Designing a nanobody against a DUF6455 protein

The target is a DUF6455 domain-containing protein from Roseobacteraceae.

Target sequence: MKDIVTGRPPMLGPETDHYWLVQRMAKATGVDLVRAWDAGMLSSEDWAGVVTRCRGCTWTEGCGRWLDAAEGEPRGLPTPCVNRERLQRIKDALDPEAGEQTS

Starting nanobody, numbered sequentially like the target: QVQLQESGGGLVQPGGSLRLSCAASGSISSLNSMGWYRQTPGNQRELVATIYSRGLTIYADSLKGRFTISRENAENTVYLQMNSLKPEDTAIYYCKYRDLALDRPIKAYWGQGTQVTVSS

A model of the two together, with the target as the first chain:
């Protein structure tokens, strides 16, 4: 994110760490990032935004513990994850029968 | 709102082929998916195939290899090529359109269905 007052980018956590945290979170929760890219759900800008949002997260230690405890079948996205809504939206879009509003 | 018009169903002999078409009109988003589902009496609709506006395809595992989904984005039309048809493929085939625009909830629209009958 950008600091609107100064125009400088805010201080962010290490990019490599958060890149992997997002990858691990997607795997643990069943969000297929490759398919998301192929379906048009993750432009380069969208992906950069997801990683940047994770780099600003204040729940990083909890996230790591949650991910370390994840085993077997995919779980639901944890509420404290700053990317929860976007990842869930991608997951729903990639399941042809999930996430639809009734009309 | 989105309206769907299916065509291409009918009666065909086992081993034959059919090509289904579904044209979408109305408020078409640039990020969407279109697909085909089928239903036999007493059963729930099941996915046959879906294709995203960017080209990703997803097929039901049991149908992979005999059916091919494709789309023409300029006409907002999806096609299902069904080859090597078997009596078990007899069903009503429904077109489905999903608005996947990221700024709103996913919303789905269904066609009225087209009958495919494969009889010996």
């Amino acid at each position: 994110m950008k600091d609107i007052v100064t125009g400088r980018p805010p201080m962010l956590g290490p990019e490599t760490d958060h890149y992997w945290l997002v990858q691990r979170m997607a795997k643990a929760t069943g969000v297929d990032l490759v398919r998301a890219w192929d379906a048009g759900m993750l432009s380069s800008e969208d992906w950069a935004g997801v990683v940047t949002r994770c780099r600003g997260c204040t729940w990083t230690e909890g996230c790591g513990r949650w991910l370390d405890a994840a085993e077997g079948e995919p779980r639901g996205l944890p509420t404290p994850c700053v990317n929860r809504e976007r990842l869930q939206r991608i997951k729903d879009a990639l399941d042809p029968e999930a996430g639809e509003q009734t009309s | 709102q989105v309206q769907l018009q299916e065509s291409g169903g009918g009666l065909v002999q086992p081993g034959g082929s059919l090509r289904l078409s579904c044209a979408a009109s109305g408020s078409i988003s640039s990020l969407n998916s279109m697909g085909w589902y089928r239903q036999t009496p007493g059963n729930q609709r099941e996915l046959v195939a879906t294709i995203y506006s960017r080209g990703l395809t997803i097929y039901a595992d049991s149908l992979k290899g005999r059916f091919t989904i494709s789309r023409e984005n300029a006409e907002n039309t999806v096609y299902l090529q069904m080859n090597s048809l078997k009596p078990e493929d007899t069903a009503i085939y429904y077109c489905k359109y999903r608005d996947l625009a990221l700024d709103r909830p996913i919303k789905a629209y269904w066609g009225q269905g087209t009958q495919v009958t494969v009889s010996s």

All structures and binding effects here are predicted by computer, not measured in a laboratory.

The first design puts leucine in place of Tyr52, valine in place of Leu100 and tyrosine in place of Leu102. Tyr52, in CDR2, nestles among the target's Ala39, Met41, Ala93 and Leu94; in CDR3, Leu100 touches Met41 and Ala93, while Leu102 grazes the surface. Does predicted binding go up, go down or stay flat? Far down. Tyr102 gains backbone hydrogen bonds, but Leu52 keeps only Met41 and cannot make tyrosine's hydrogen bonds, a likely cost. The starting nanobody remains the template, the best design so far.

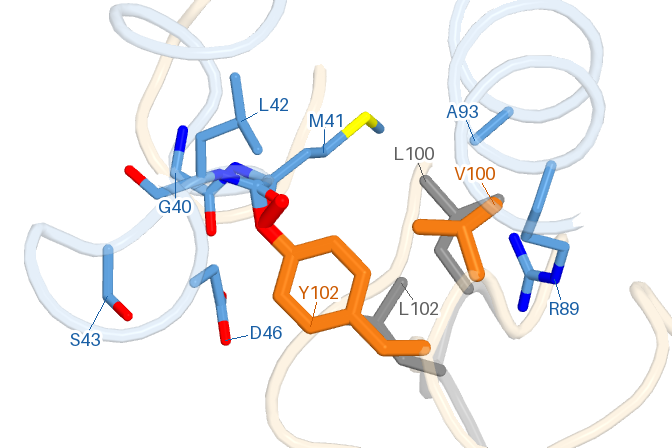
Tyr102 and Val100 (orange) replace leucines (gray) near the target's Gly40, Met41, Leu42 and Ala93 (blue). Throughout, dashed lines are the polar contacts of just the one model drawn; only those that persist from model to model count as bonds in the text.

Do proline in place of Leu31, isoleucine in place of Leu56 and phenylalanine in place of Arg98 improve recognition? Leu31, in CDR1, touches the target's Gly40, Leu56 covers Arg35, Asp38 and Ala39, and Arg98 bonds to the backbone around Ala93 and to Glu100. No, predicted recognition is far worse. No convincing complex emerges, perhaps partly because phenylalanine cannot make arginine's polar contacts.

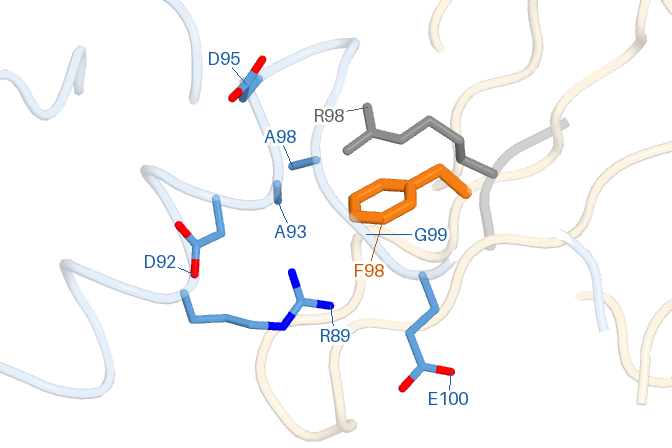
Phenylalanine replaces Arg98 near the target's Asp92, Ala93, Asp95 and Glu100.

Would you expect higher affinity with valine in place of Leu31, threonine in place of Ile58 and leucine in place of Ala101? Leu31 touches the target's Gly40, Ile58 brushes Arg35 and Leu94, and Ala101's backbone bonds to Arg89. Predicted affinity holds about steady, and the template stays. Val31 reaches Met41 and Thr58 bonds to Arg35, but lost bonds to Arg89 and Glu100 may cancel these gains.

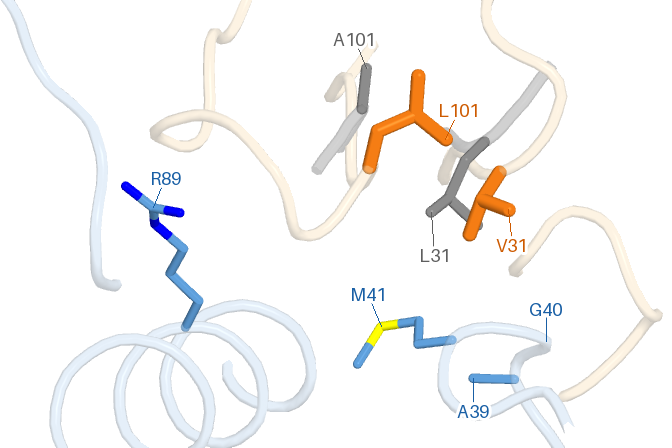
Valine replaces Leu31 and leucine replaces Ala101 near the target's Gly40, Met41 and Arg89.

Which way does binding move with lysine in place of Leu31, isoleucine in place of Leu100 and threonine in place of Asp103? The leucines touch the target's Gly40, Met41 and Ala93, while Asp103 has no stable partner. Up, in the prediction, making this the template. Lys31 lies against Met41 and forms a salt bridge with Asp46, while Ile100 keeps the hydrophobic contacts. The charge pair plausibly helps, though no substitution is tested alone.

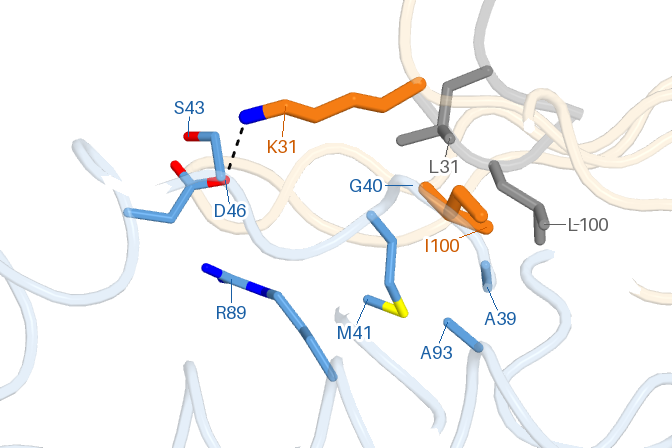
Lysine replaces Leu31 and isoleucine replaces Leu100 near the target's Met41, Asp46 and Ala93.

Is the target better recognized with valine in place of Ile58, tyrosine in place of Arg98 and valine in place of Lys107? Ile58 and Arg98 rest on the target's Pro96, Arg98 makes several backbone bonds, and Lys107 skims Gln101. No, modelled recognition worsens. Tyr98 keeps only the bond to Ala93, and the binder's positions 50, 58 and 98 all lose Pro96, which may explain the drop.

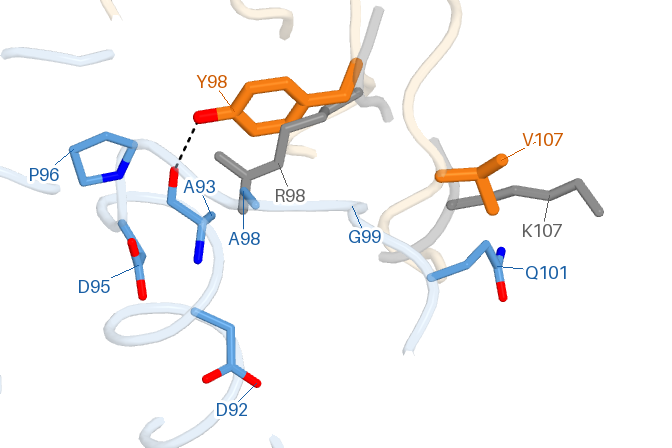
Tyrosine replaces Arg98 and valine replaces Lys107 near the target's Ala93, Pro96 and Gln101.

Can you tell whether isoleucine in place of Ser53, valine in place of Ala101 and arginine in place of Ala108 raise affinity? Ser53 hardly reaches the target's Ala39 and Gly40, Ala101 grazes Arg89, and Ala108 touches Glu100. Yes, predicted affinity improves, and all three enter the template. Ile53 covers Gly40 and Met41, and Arg108 bonds to the backbone of Ala98. Both longer side chains seem to use previously unreached surface.

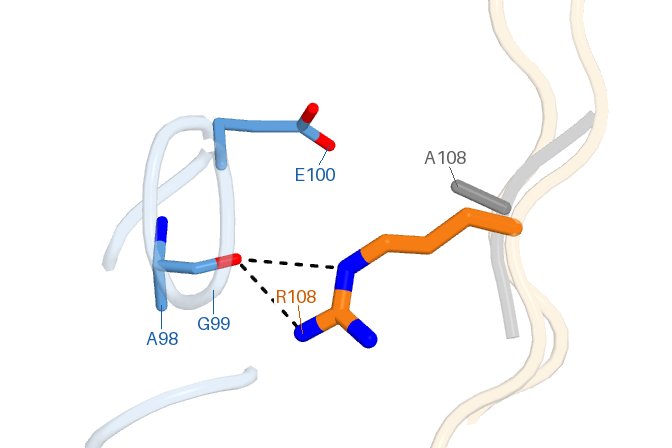
Arginine replaces Ala108 near the target's Ala98, Gly99 and Glu100.

Up, down or flat for glutamine in place of Lys31, glutamate in place of Tyr52 and lysine in place of Val101? Lys31 pairs with the target's Asp46, Tyr52 spans Ala39 to Leu94, and Val101 grazes Arg89. Computed binding falls sharply. Gln31 trades the salt bridge for hydrogen bonds, and Glu52 loses Ala93 and Leu94. A charge probably suits that hydrophobic patch poorly.

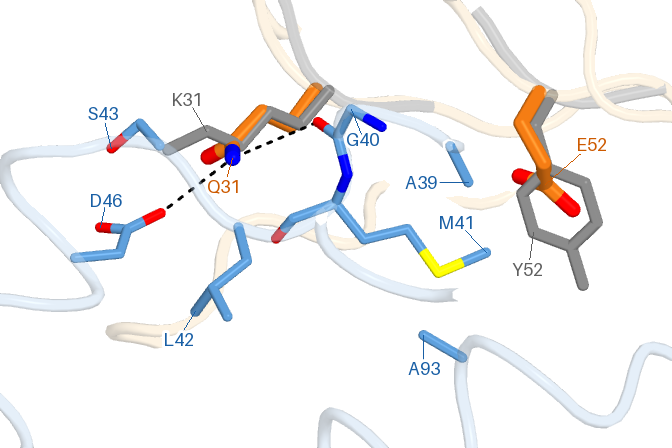
Glutamate replaces Tyr52 and glutamine replaces Lys31 near the target's Ala39, Met41, Asp46 and Ala93.

Does recognition benefit from methionine in place of Lys31, serine in place of Ile53 and leucine in place of Ile100? All three template residues touch the target's Met41, and Lys31 also holds Asp46. No, it is predicted to worsen. Met31 keeps Met41 but cannot form a salt bridge, while Ser53 and Leu100 lose Met41. Either kind of loss could matter.

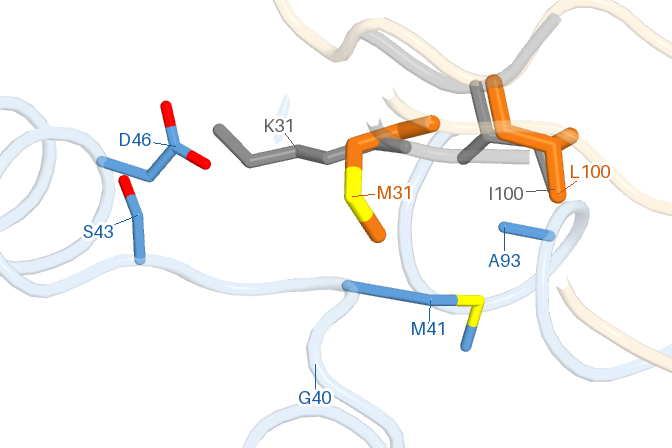
Methionine replaces Lys31 and leucine replaces Ile100 near the target's Met41, Asp46 and Ala93.

Would you expect tighter binding with asparagine in place of Thr50, serine in place of Tyr52 and aspartate in place of Ile53? These CDR2 residues cover the target's Pro96 and the patch around Met41. No, predicted affinity drops steeply. Asn50 keeps Pro96, but Ser52 offers only a backbone bond to Ala39, and Asp53 has no lasting contact. Small polar groups likely leave the patch uncovered.

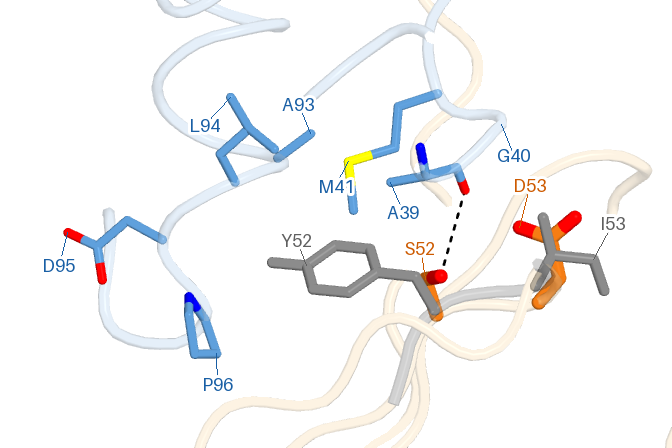
Serine replaces Tyr52 and aspartate replaces Ile53 near the target's Ala39, Gly40, Met41 and Leu94.

Where does binding go with serine in place of Ile53 and threonine in place of both Arg104 and Ile106? Ile53 covers the target's Gly40 and Met41, Arg104's backbone bonds to Arg89, and Ile106 touches Asp92. Down, by prediction. Thr104 preserves the backbone bond, so the cost more likely comes from Ser53 and Thr106, which give up the isoleucines' packing.

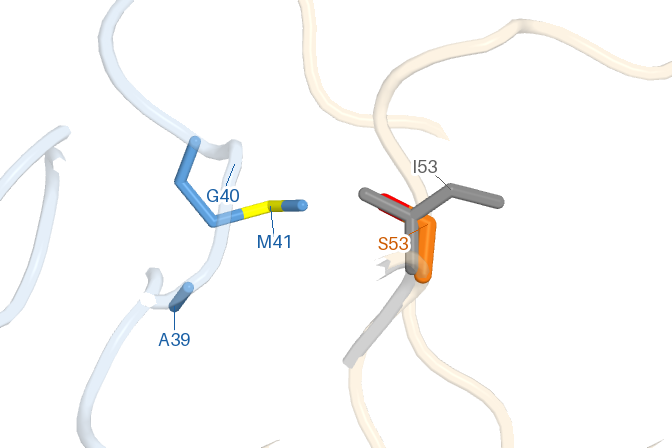
Serine replaces Ile53 near the target's Ala39, Gly40 and Met41.

Do valine in place of Tyr52 and tryptophan in place of both Arg98 and Arg104 improve recognition? The first two bond to the target's Ala93 backbone, and Arg104 contacts Arg89. No, predicted recognition is much poorer. Without a reliable pose the cause is uncertain, though valine may underfill its site while tryptophan crowds another.

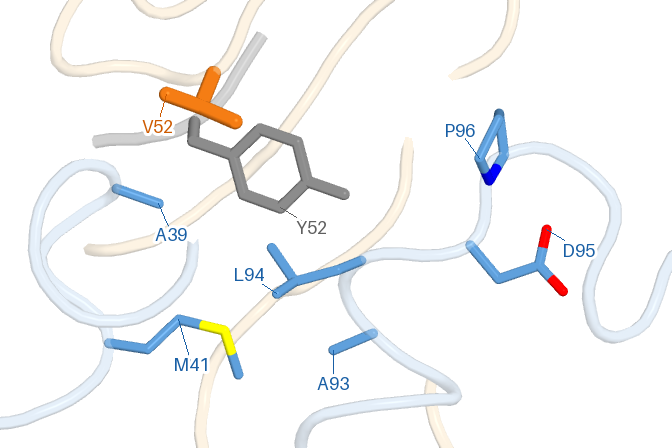
Valine replaces Tyr52 near the target's Ala39, Met41, Ala93 and Leu94.

Can you say whether leucine in place of Tyr52, methionine in place of Leu56 and lysine in place of Leu102 strengthen binding? Tyr52 sits by the target's Met41 and Leu94, Leu56 on Arg35 and Ala39, and Leu102 against Asp46, Arg89 and Ile90. No, expected affinity falls heavily. The model finds no dependable arrangement, consistent with the earlier designs lacking Tyr52.

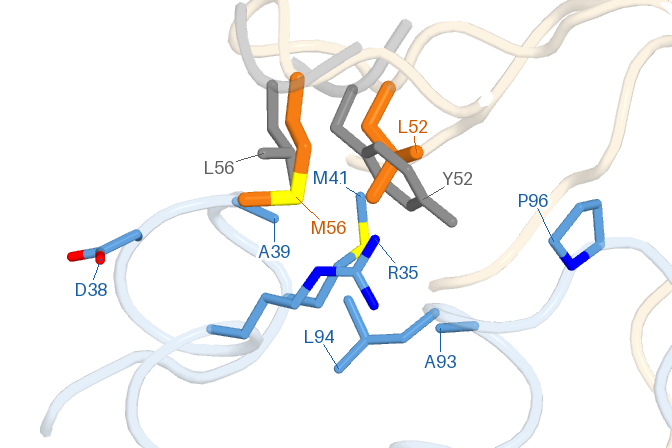
Leucine replaces Tyr52 and methionine replaces Leu56 near the target's Arg35, Ala39, Met41 and Leu94.

Is binding up, down or flat with leucine in place of Lys31, tyrosine in place of Asn32 and methionine in place of Ile58? Lys31 pairs with the target's Asp46, Asn32 brushes Met41, and Ile58 touches Pro96. Predicted binding is down. Met58 adds Arg35 and Leu94, but Tyr32 finds no partner. Losing the salt bridge and Ile53's packing probably outweighs the gain.

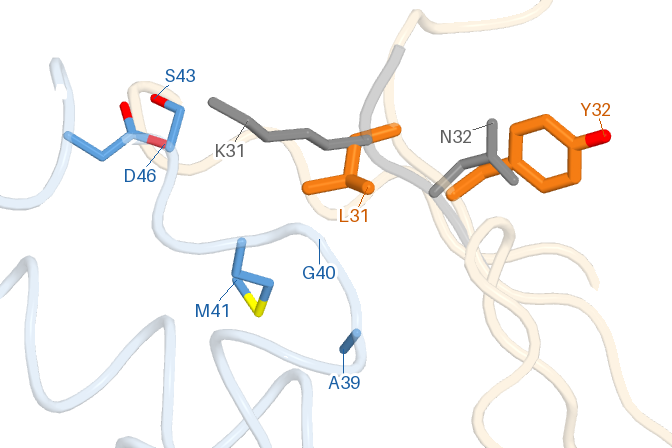
Leucine replaces Lys31 and tyrosine replaces Asn32 near the target's Gly40, Met41 and Asp46.

Does recognition improve with valine in place of Ile58, tyrosine in place of Arg98 and serine in place of Asp99? Ile58 and Arg98 touch the target's Pro96, Arg98 bonds to the backbone around Ala93, and Asp99 has no steady contact. Yes, modelled recognition improves, giving a new template. Val58 keeps Pro96, and Tyr98 bonds to Ala93 while reaching Met41. This pair fared worse alongside Val107 on an earlier template, so context seems to matter. Ser99 makes no lasting contact, leaving its role unexplained.

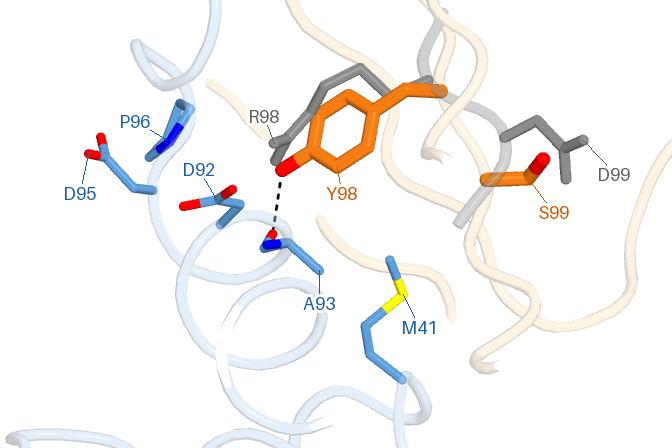
Tyrosine replaces Arg98 and serine replaces Asp99 near the target's Met41, Ala93 and Pro96.

Would you expect greater affinity from isoleucine in place of Lys31, serine in place of Ile53 and phenylalanine in place of Leu102? The template residues touch, respectively, the target's Met41 and Asp46, its Gly40, and its Asp46, Arg86 and Ile90. No, predicted affinity drops greatly. Phe102 adds Leu42 and Val50, but that apparently cannot offset losing the salt bridge and Ile53's contact.

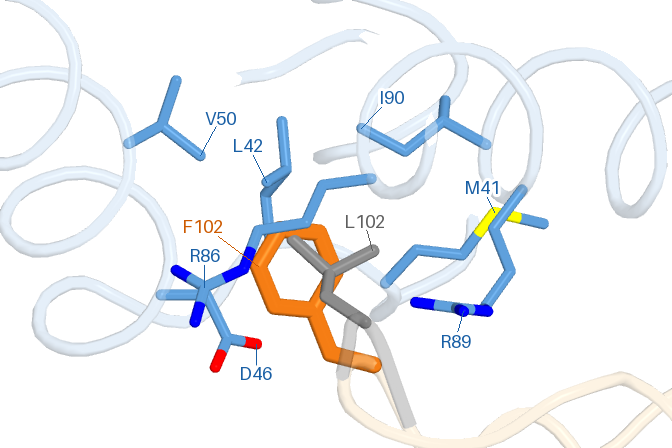
Phenylalanine replaces Leu102 near the target's Leu42, Asp46, Val50, Arg86 and Ile90.

Which way does binding go with histidine in place of both Tyr52 and Arg54, and phenylalanine in place of Pro105? Tyr52 bonds to the target's Ala93 and Leu94, Arg54 grips Trp37 through Gly40, and Pro105 skims Arg89. Far down, in the prediction. No trustworthy complex forms, possibly because histidine is too short to reproduce either residue's side-chain bonds.

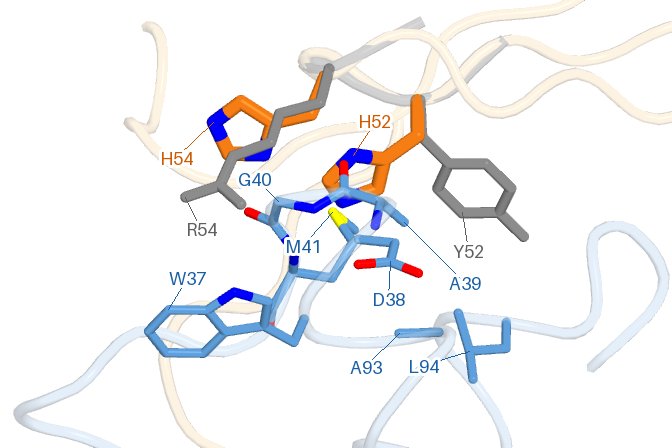
Histidines replace Tyr52 and Arg54, overlaid on the template's pose near the target's Trp37, Ala39, Ala93 and Leu94.

The best design is therefore the one that adds Val58, Tyr98 and Ser99, carrying forward Lys31, Ile53, Ile100, Val101, Thr103 and Arg108. It has a confidently modelled interface and is predicted to bind far better than the starting nanobody.

Its sequence: QVQLQESGGGLVQPGGSLRLSCAASGSISSKNSMGWYRQTPGNQRELVATIYIRGLTVYADSLKGRFTISRENAENTVYLQMNSLKPEDTAIYYCKYYSIVLTRPIKRYWGQGTQVTVSS

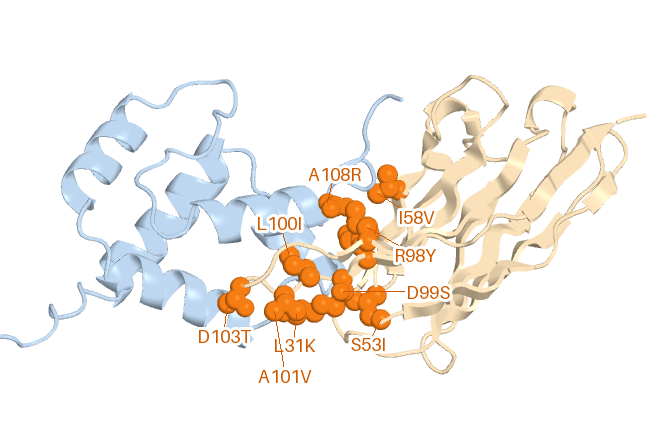
The final complex, with the target pale blue, the binder pale orange and the substituted side chains as orange spheres.

The predictions favor hydrophobic cover for the target's Ala39, Gly40, Met41, Ala93 and Leu94, combined with hydrogen bonds to the nearby backbone. The binder's Tyr52 supplies both, supported by Ile53, Arg54, Tyr98 and Ile100. Around this core, they favor lysine at binder position 31 for the target's Asp46, leucine at 102 against Ile90, backbone bonds from CDR3 to Arg89, and compact side chains at 50 and 58 on Pro96.

They disfavor replacing the binder's Tyr52, removing the positive charge of Lys31, or putting a small polar residue at 53. Every design that does so fares worse than its template, although each also carries other substitutions, so these are recurring patterns rather than isolated effects.